# Shaping a nanobody against a Polaribacter sorting-domain protein

The starting design is a 124-residue nanobody that sets all three CDR loops against the strands and loops of its target, a T9SS type A sorting domain-containing protein from Polaribacter.

Target sequence: MSTYTNVYADNKNNQIVISKNNDVEINNIALFNILGKKVILWNIKEQKSDYQLDIYKQLPTGVYIVKVNTDKGNINKKVLIE

Starting nanobody: QVQLQESGGGLEQAGDSLRLSCAASGLTFSEYAMGWFRQAPGKEREFVAYINSNGRYTYYTNSVKGRFTISRDNAKNTVYLQMNSLKPEDTAVYYCARRVSGDNRSDSDEYDYWGQGTQVTVSS

A model of the two together, with the target as the first chain:
């Protein structure tokens, strides 16, 4: 059985999309700008295989880091937000 | 500090149109997504519509799709709800609110500032 967590920006819908296919538990997800400043924090209330997380704040177009904090460690993914 | 004030409510006939406004004071208005909720007597507050910070993305509860339109004018710090083809079921106090979390746009706990509400009454 393999584990994965897929993370990308869906700019058409102004969302960060996260998919996972195993028992990995997500505690929170945060978005950082290139200077390392946390700009958004999403607190997860229930475990799901798919998350569609709204970018509820205005963010300049650019590269960001999505940090997914899990019970198995952190996953960091570069995304382009437009 | 953010303050939200709804206006434009009133008594309407079924089939009529009404436009609600939500004026915000504070420099953070254009930085945040906004929502409209409503609460009918004896019911829980329910989600109506959502708009992201720049106004390019909107989302509606199913019962109002095609009839209601949310929009915003960030230069005027104002969010609007255009309500067409009103029904008696739309009778409620309407609230605007500022979004502070992004997991569930329909969850009122994801909004931190709320207006006082404006009454909309639709008779048959």

Every structure and outcome here comes from computation, not measurement. Numbering is sequential along each chain and follows no antibody scheme. Residues belong to the binder unless labelled as the target's.

CDR1 lies along target Tyr56, Lys57 and Gln58, while CDR2 reaches target Asn13 and Asn14. In CDR3, Arg99 and Arg105 form salt bridges with target Asp54, and Asp103 pairs with target Lys48. Each mutant is compared with the parent sequence, the best design so far, which is replaced only when a mutant improves on it.

## p.Glu31Tyr/p.Ser53Gly/p.Tyr57Lys

Does p.Glu31Tyr/p.Ser53Gly/p.Tyr57Lys improve affinity for the target?

Result: No, predicted affinity drops.

In the parent sequence, Glu31 hydrogen-bonds backbone to backbone with target Gln58, Ser53 rests against that glutamine, and Tyr57 leans on target Asn13. The mutant cannot be placed reliably, so its contacts offer no explanation.

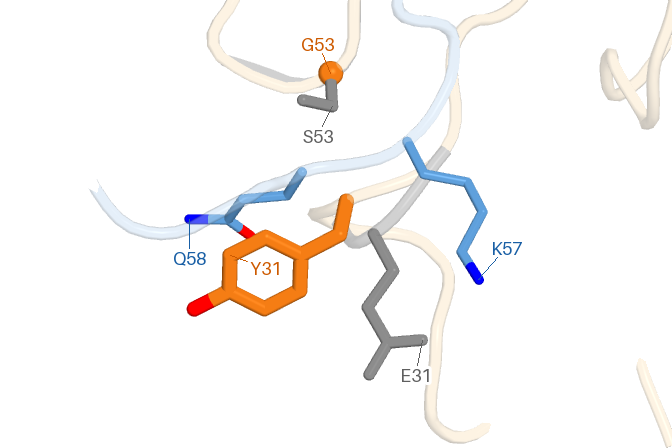
Close-up of p.Glu31Tyr/p.Ser53Gly overlaid on the parent pose near target Lys57 and Gln58, with old side chains gray, new ones orange and target residues blue. Throughout, dashed lines are the polar contacts of just the one model drawn; the text follows the consensus of the predictions, so the two can differ.

## p.Tyr50Phe/p.Ser101His/p.Asp103Tyr

How does binding shift, if at all, with p.Tyr50Phe/p.Ser101His/p.Asp103Tyr?

Result: Predicted binding shifts sharply downward.

Tyr50 and Ser101 only graze the target, whereas Asp103 pairs with target Lys48. No dependable pose emerges. Replacing that small acid with a bulky neutral ring may contribute, though its effect is not isolated.

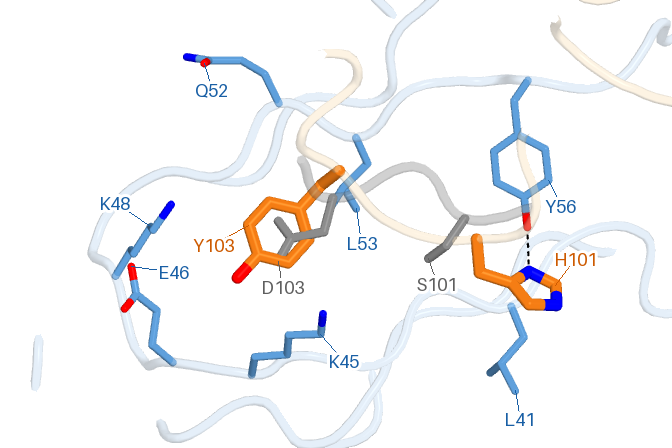
Close-up of p.Ser101His/p.Asp103Tyr with target Lys48, Leu53 and Tyr56.

## p.Ser30Ile/p.Tyr50Asn/p.Gly102Asp

How does p.Ser30Ile/p.Tyr50Asn/p.Gly102Asp bind compared with the parent sequence?

Result: It is predicted to bind far more weakly.

Ser30 and Tyr50 make only light contact, but Gly102 hydrogen-bonds to the backbone of target Asp54. An aspartate here could crowd that pairing and repel the target's acid, although the mutant's placement is uncertain.

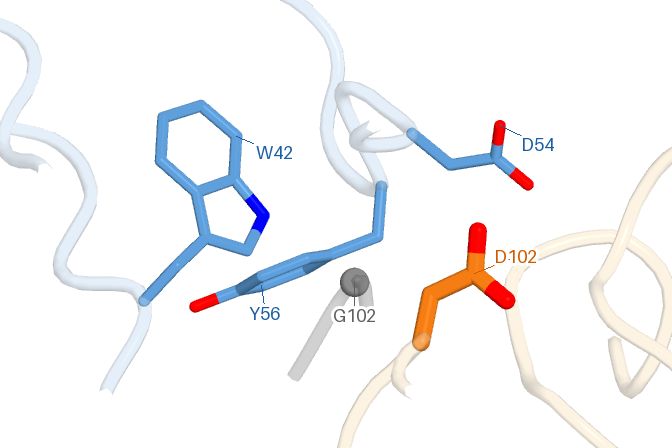
Close-up of p.Gly102Asp with target Trp42, Asp54 and Tyr56.

## p.Tyr32Arg/p.Ser101Thr/p.Gly102Leu

Is binding better after p.Tyr32Arg/p.Ser101Thr/p.Gly102Leu, or not?

Result: Not better. It is predicted to be much worse.

Tyr32 normally lies against target Tyr56 and Lys57. Arginine would bring positive charge near that lysine, and leucine adds bulk where Gly102 meets the target backbone. Either might explain why no convincing complex forms.

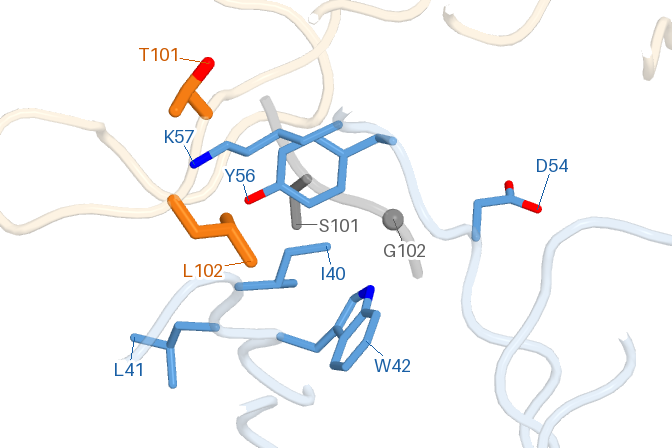
Overlay of p.Ser101Thr/p.Gly102Leu on the parent pose, near target Trp42, Asp54 and Tyr56.

## p.Tyr32Val

Consider p.Tyr32Val. Does it raise, lower or preserve binding?

Result: It greatly lowers predicted binding.

This mutation alone leaves the nanobody without a reliable pose. Short, branched valine probably cannot cover target Tyr56 and Lys57 as a broad aromatic ring does.

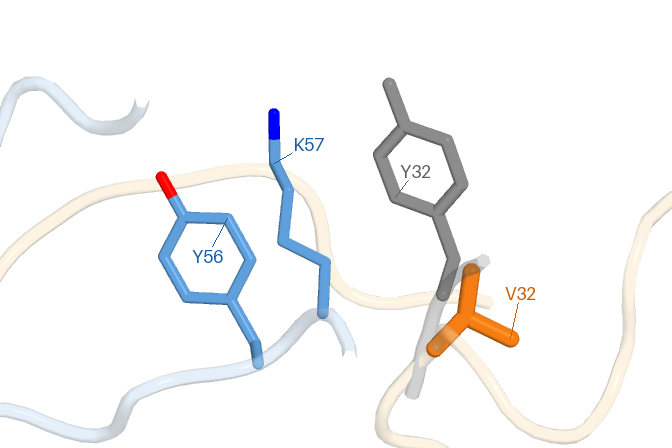
Close-up of p.Tyr32Val with target Tyr56 and Lys57.

## p.Tyr32Phe/p.Tyr57Leu/p.Asp103Ser

What happens when the binder carries p.Tyr32Phe/p.Tyr57Leu/p.Asp103Ser?

Result: Binding is expected to stay about level.

Phe32 keeps the packing against target Tyr56 and Lys57, suggesting that the ring matters more than the hydroxyl. Leu57 meets target Asn13 and Asn14. Ser103 gives up the salt bridge to target Lys48 but hydrogen-bonds to the backbone of target Asn43. Elsewhere, Asn52 loses its bond to target Asn14, and Ser53 its packing against target Gln58. Gains and losses seem to cancel, and the parent sequence stays.

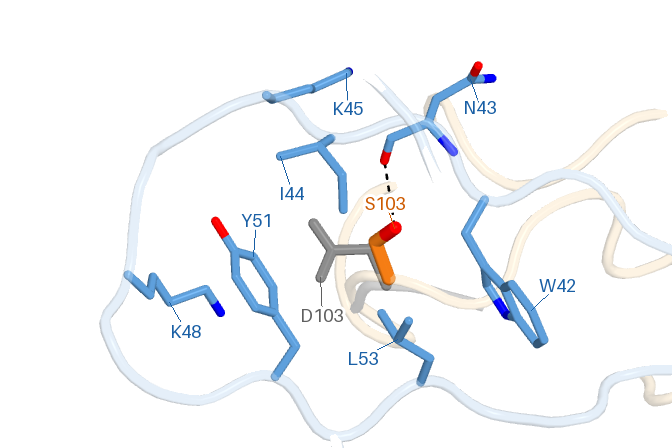
Close-up of p.Asp103Ser with target Asn43, Lys48 and Leu53.

## p.Arg99Phe/p.Val100Phe/p.Asp103Tyr

Does p.Arg99Phe/p.Val100Phe/p.Asp103Tyr improve affinity?

Result: No, computed affinity drops steeply.

Neutral rings cannot replace the salt bridges from Arg99 to target Asp54 and from Asp103 to target Lys48. Their bulk may also disturb Val100's backbone hydrogen bond to target Tyr56. The mutant finds no clear position.

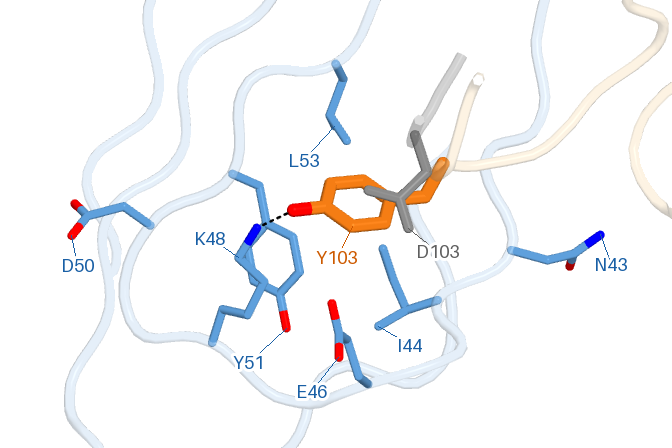
Close-up of p.Asp103Tyr with target Ile44, Lys48 and Leu53.

## p.Asn52Ser/p.Tyr57Lys/p.Ser101Gly

Can you tell how binding shifts, if at all, with p.Asn52Ser/p.Tyr57Lys/p.Ser101Gly?

Result: Modelled binding shifts upward.

The binder's new Lys57 keeps the packing against target Asn13 and adds hydrogen bonds to it and to the backbone of target Lys12. A flexible donor plausibly suits this polar patch. Ser52 loses the hydrogen bond to target Asn14, Gly101 makes only glancing contact, and Val100 gains packing against target Tyr56. No mutation earns the credit alone, and all three are carried forward.

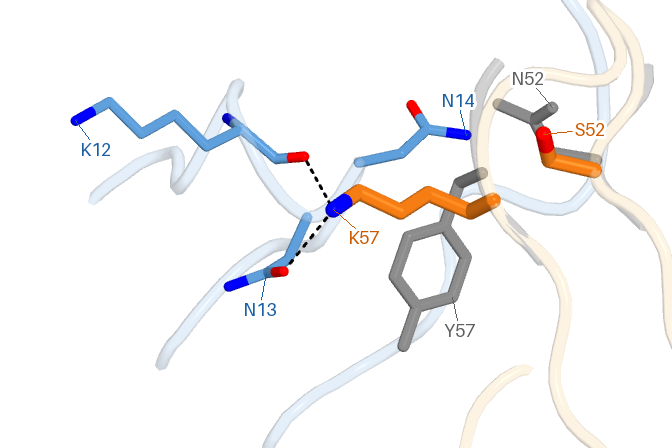
Close-up of p.Asn52Ser/p.Tyr57Lys with target Lys12, Asn13 and Asn14.

## p.Ser30Tyr/p.Glu31Tyr/p.Ser53Gly

How does p.Ser30Tyr/p.Glu31Tyr/p.Ser53Gly compare with the parent sequence?

Result: It is predicted to bind more tightly.

Tyr31 retains the backbone bond to target Gln58 and now packs against it too. Gly53 gives up serine's hydrogen bond and packing there, perhaps making room, while Asn54 gains contact with the same glutamine. Tyr30 only brushes it.

All three mutations are kept. The parent sequence now contains every change from the first mutant, so the surrounding sequence evidently matters.

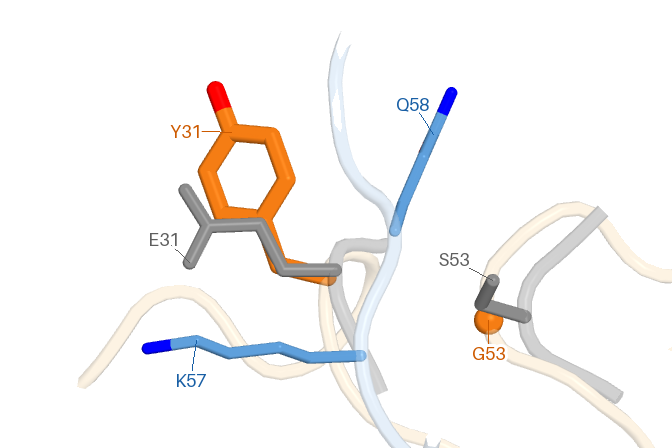
Close-up of p.Glu31Tyr/p.Ser53Gly with target Lys57 and Gln58.

## p.Tyr32Glu/p.Asn54Lys/p.Val100Leu

Is binding better after p.Tyr32Glu/p.Asn54Lys/p.Val100Leu?

Result: No, the prediction is far worse.

All three original residues pack along the target loop from Tyr56 to Gln58, and the mutant has no trustworthy pose. Losing the Tyr32 ring is a likely cause, given the valine result.

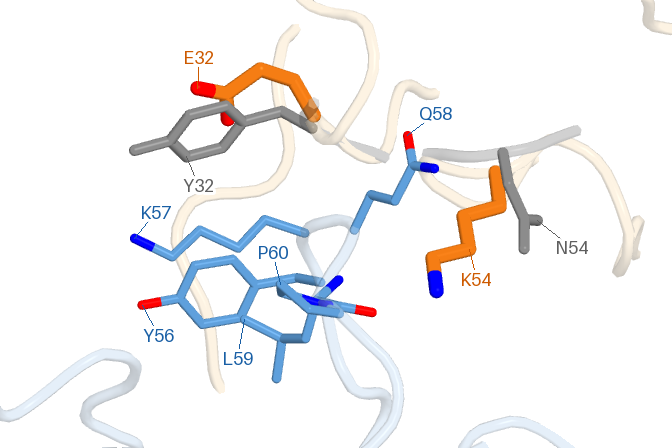
Overlay of p.Tyr32Glu/p.Asn54Lys on the parent pose, near target Tyr56, Lys57 and Gln58.

## p.Tyr31Glu/p.Tyr32Asn/p.Ala33Val

Does p.Tyr31Glu/p.Tyr32Asn/p.Ala33Val raise, lower or preserve binding?

Result: It lowers predicted binding substantially.

The rings that cover target Tyr56 through Gln58 disappear, and valine may crowd the backbone pairing of Ala33 with target Tyr56. With the pose unresolved, both explanations remain inferences.

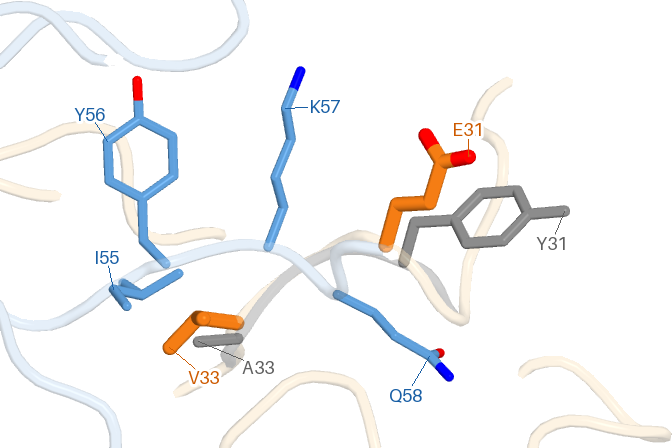
Overlay of p.Tyr31Glu/p.Ala33Val on the parent pose, near target Tyr56 and Gln58.

## p.Ala33Arg/p.Asn54Arg/p.Val100Pro

What happens to binding with p.Ala33Arg/p.Asn54Arg/p.Val100Pro?

Result: It is expected to deteriorate badly.

Ala33 and Val100 sit against target Tyr56, and Asn54 against target Gln58. Long arginines may not fit there, and proline could distort CDR3 by restricting its backbone. No credible arrangement is found.

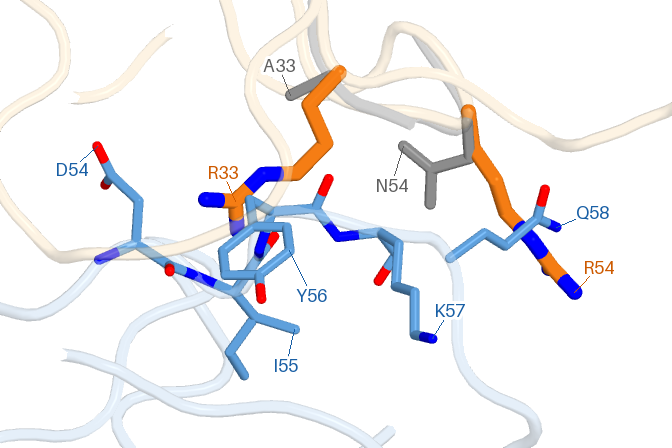
Overlay of p.Ala33Arg/p.Asn54Arg on the parent pose, near target Tyr56, Lys57 and Gln58.

## p.Gly101Asn

Does p.Gly101Asn improve this binder's affinity?

Result: Yes, predicted affinity improves.

Gly101 only skims target Trp42, Asp54 and Tyr56. Asparagine reaches target Asn43, packing against it and hydrogen-bonding to its backbone. Asp103 also gains contact with target Ile44, while Val100 loses its packing against target Tyr56. The short amide appears to anchor CDR3 on another target loop, and Asn101 joins the parent sequence.

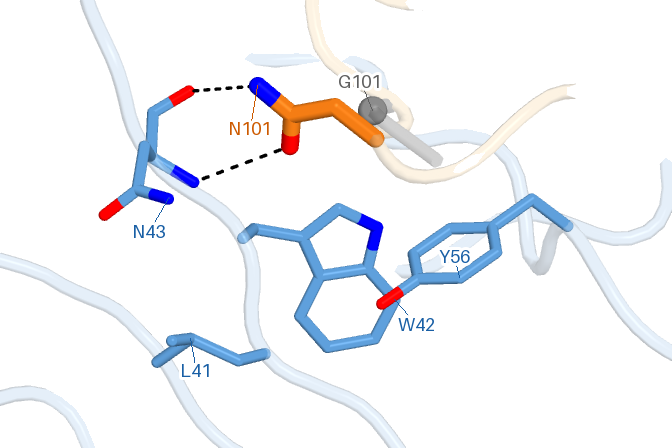
Close-up of p.Gly101Asn with target Trp42, Asn43 and Tyr56.

## p.Arg99Lys/p.Asn101His/p.Asp103Leu

How does binding shift, if at all, with p.Arg99Lys/p.Asn101His/p.Asp103Leu?

Result: Computed binding shifts far downward.

Lysine keeps Arg99's charge but lacks its flat guanidinium group, which may matter beside target Asp54 and Tyr56. Histidine may miss the bond to target Asn43, and leucine cannot form a salt bridge with target Lys48. The pose is too uncertain to separate these effects.

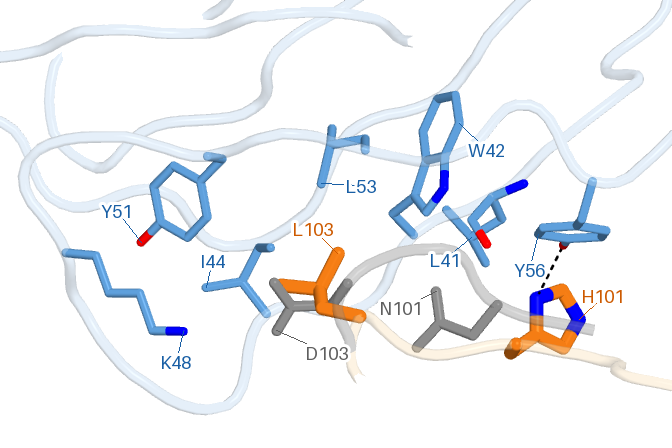
Close-up of p.Asn101His/p.Asp103Leu with target Trp42, Ile44 and Lys48.

## p.Tyr32Gln/p.Asp103Ser/p.Asp107Glu

How does p.Tyr32Gln/p.Asp103Ser/p.Asp107Glu bind relative to the parent sequence?

Result: It is modelled to bind much more weakly.

The mutant, which docks unreliably, loses the Tyr32 ring and Asp103's bridge to target Lys48, and lengthens the acid paired with target Lys45. Ser103 appears earlier in a level mutant, making the missing ring a stronger suspect.

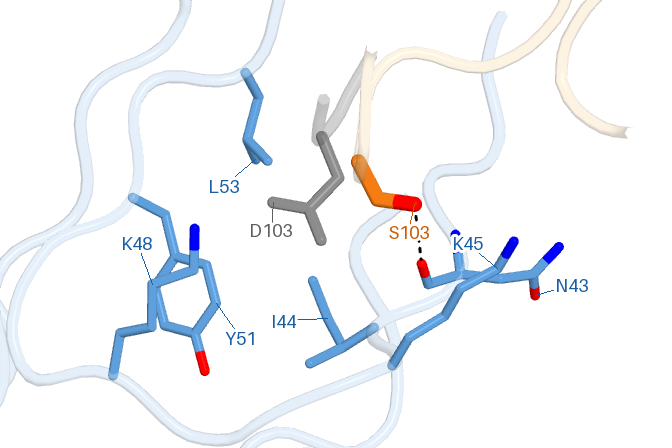
Close-up of p.Asp103Ser with target Ile44, Lys45 and Lys48.

## p.Ser52Asp/p.Arg99Gly/p.Gly102Trp

Is binding better after p.Ser52Asp/p.Arg99Gly/p.Gly102Trp, or not?

Result: It is not; predicted binding is far worse.

Ser52 hardly meets target Asn14, but both other positions hold target Asp54. Glycine removes Arg99's salt bridge, and tryptophan probably obstructs the close approach that Gly102 allows. No settled pose remains.

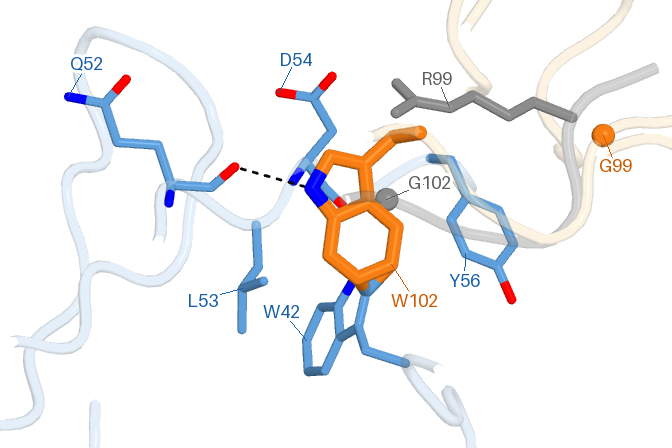
Close-up of p.Arg99Gly/p.Gly102Trp with target Trp42, Asp54 and Tyr56.

## p.Ala33Trp/p.Ser52Asn/p.Asn101Glu

Consider p.Ala33Trp/p.Ser52Asn/p.Asn101Glu. Does it raise, lower or preserve binding?

Result: It lowers modelled binding severely.

Asn52 merely restores a starting residue. More plausibly, tryptophan overfills Ala33's place against target Tyr56, or glutamate cannot reproduce Asn101's bond to target Asn43. The complex is too poorly defined to tell.

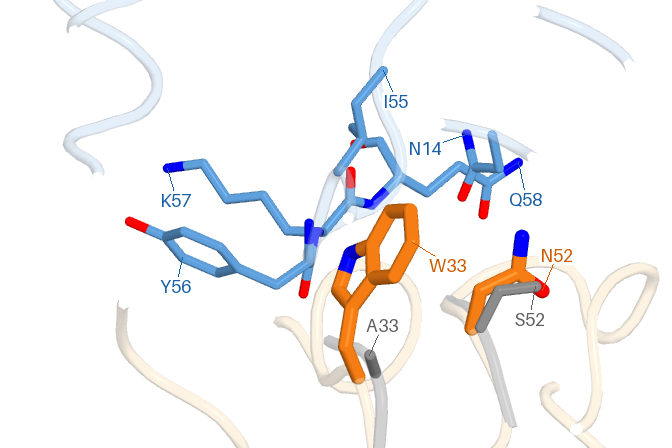
Overlay of p.Ala33Trp/p.Ser52Asn on the parent pose, near target Asn14 and Tyr56.

## p.Tyr30Trp/p.Tyr59Leu/p.Asp107Glu

What happens when the binder carries p.Tyr30Trp/p.Tyr59Leu/p.Asp107Glu?

Result: Binding is predicted to deteriorate greatly.

In the parent sequence, Tyr30 now rests on target Lys57, Tyr59 grazes target Asn13 and Gln15, and Asp107 pairs with target Lys45. The mutant's pose is doubtful, and these contacts do not readily explain so large a loss.

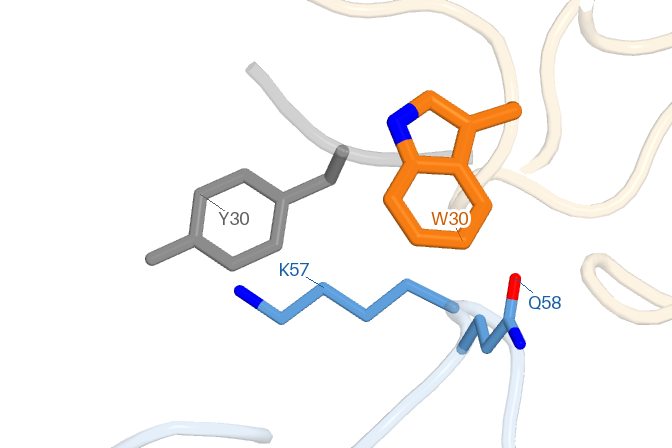
Overlay of p.Tyr30Trp on the parent pose, near target Lys57 and Gln58.

## The resulting design

The best design carries p.Ser30Tyr/p.Glu31Tyr/p.Asn52Ser/p.Ser53Gly/p.Tyr57Lys/p.Ser101Asn. Its interface is confidently modelled, and it is predicted to bind far better than the starting nanobody.

Final sequence: QVQLQESGGGLEQAGDSLRLSCAASGLTFYYYAMGWFRQAPGKEREFVAYISGNGRKTYYTNSVKGRFTISRDNAKNTVYLQMNSLKPEDTAVYYCARRVNGDNRSDSDEYDYWGQGTQVTVSS

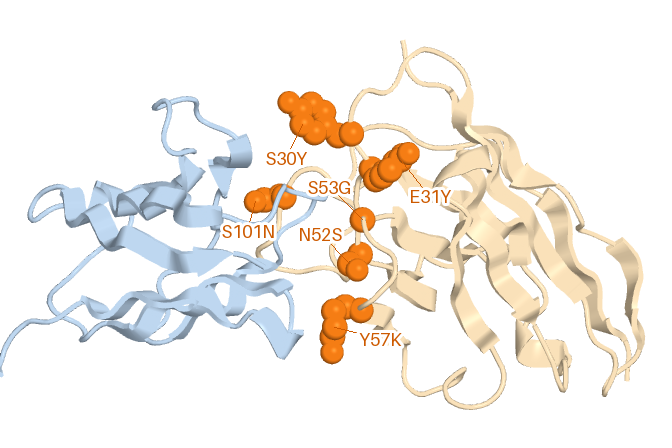
The whole final complex, with the target pale blue, the binder pale orange and side chains that differ from the start as orange spheres.

## What this target wants from a binder

Along the target loop from Tyr56 to Gln58, the predictions favor backbone pairing through binder positions 31 and 33, supported by aromatic packing. The clearest preference is tyrosine or phenylalanine at 32. Tyr30, Tyr31 and Gly53 are favored as a group, and position 33 probably needs to stay small.

In CDR3, they favor complementary charges: Arg99 and Arg105 for target Asp54, Asp103 for target Lys48, and Asp107 and Asp109 for target Lys45. Gly102 pairs with the target backbone. Polar side chains complete the interface, with Asn101 reaching target Asn43 and binder Lys57 reaching target Asn13.

The predictions argue against losing the ring at 32, enlarging 33 or 102, replacing Arg99, or putting a bulky uncharged residue at 103. Only the first of these is tested alone; the others are inferred from combined mutations.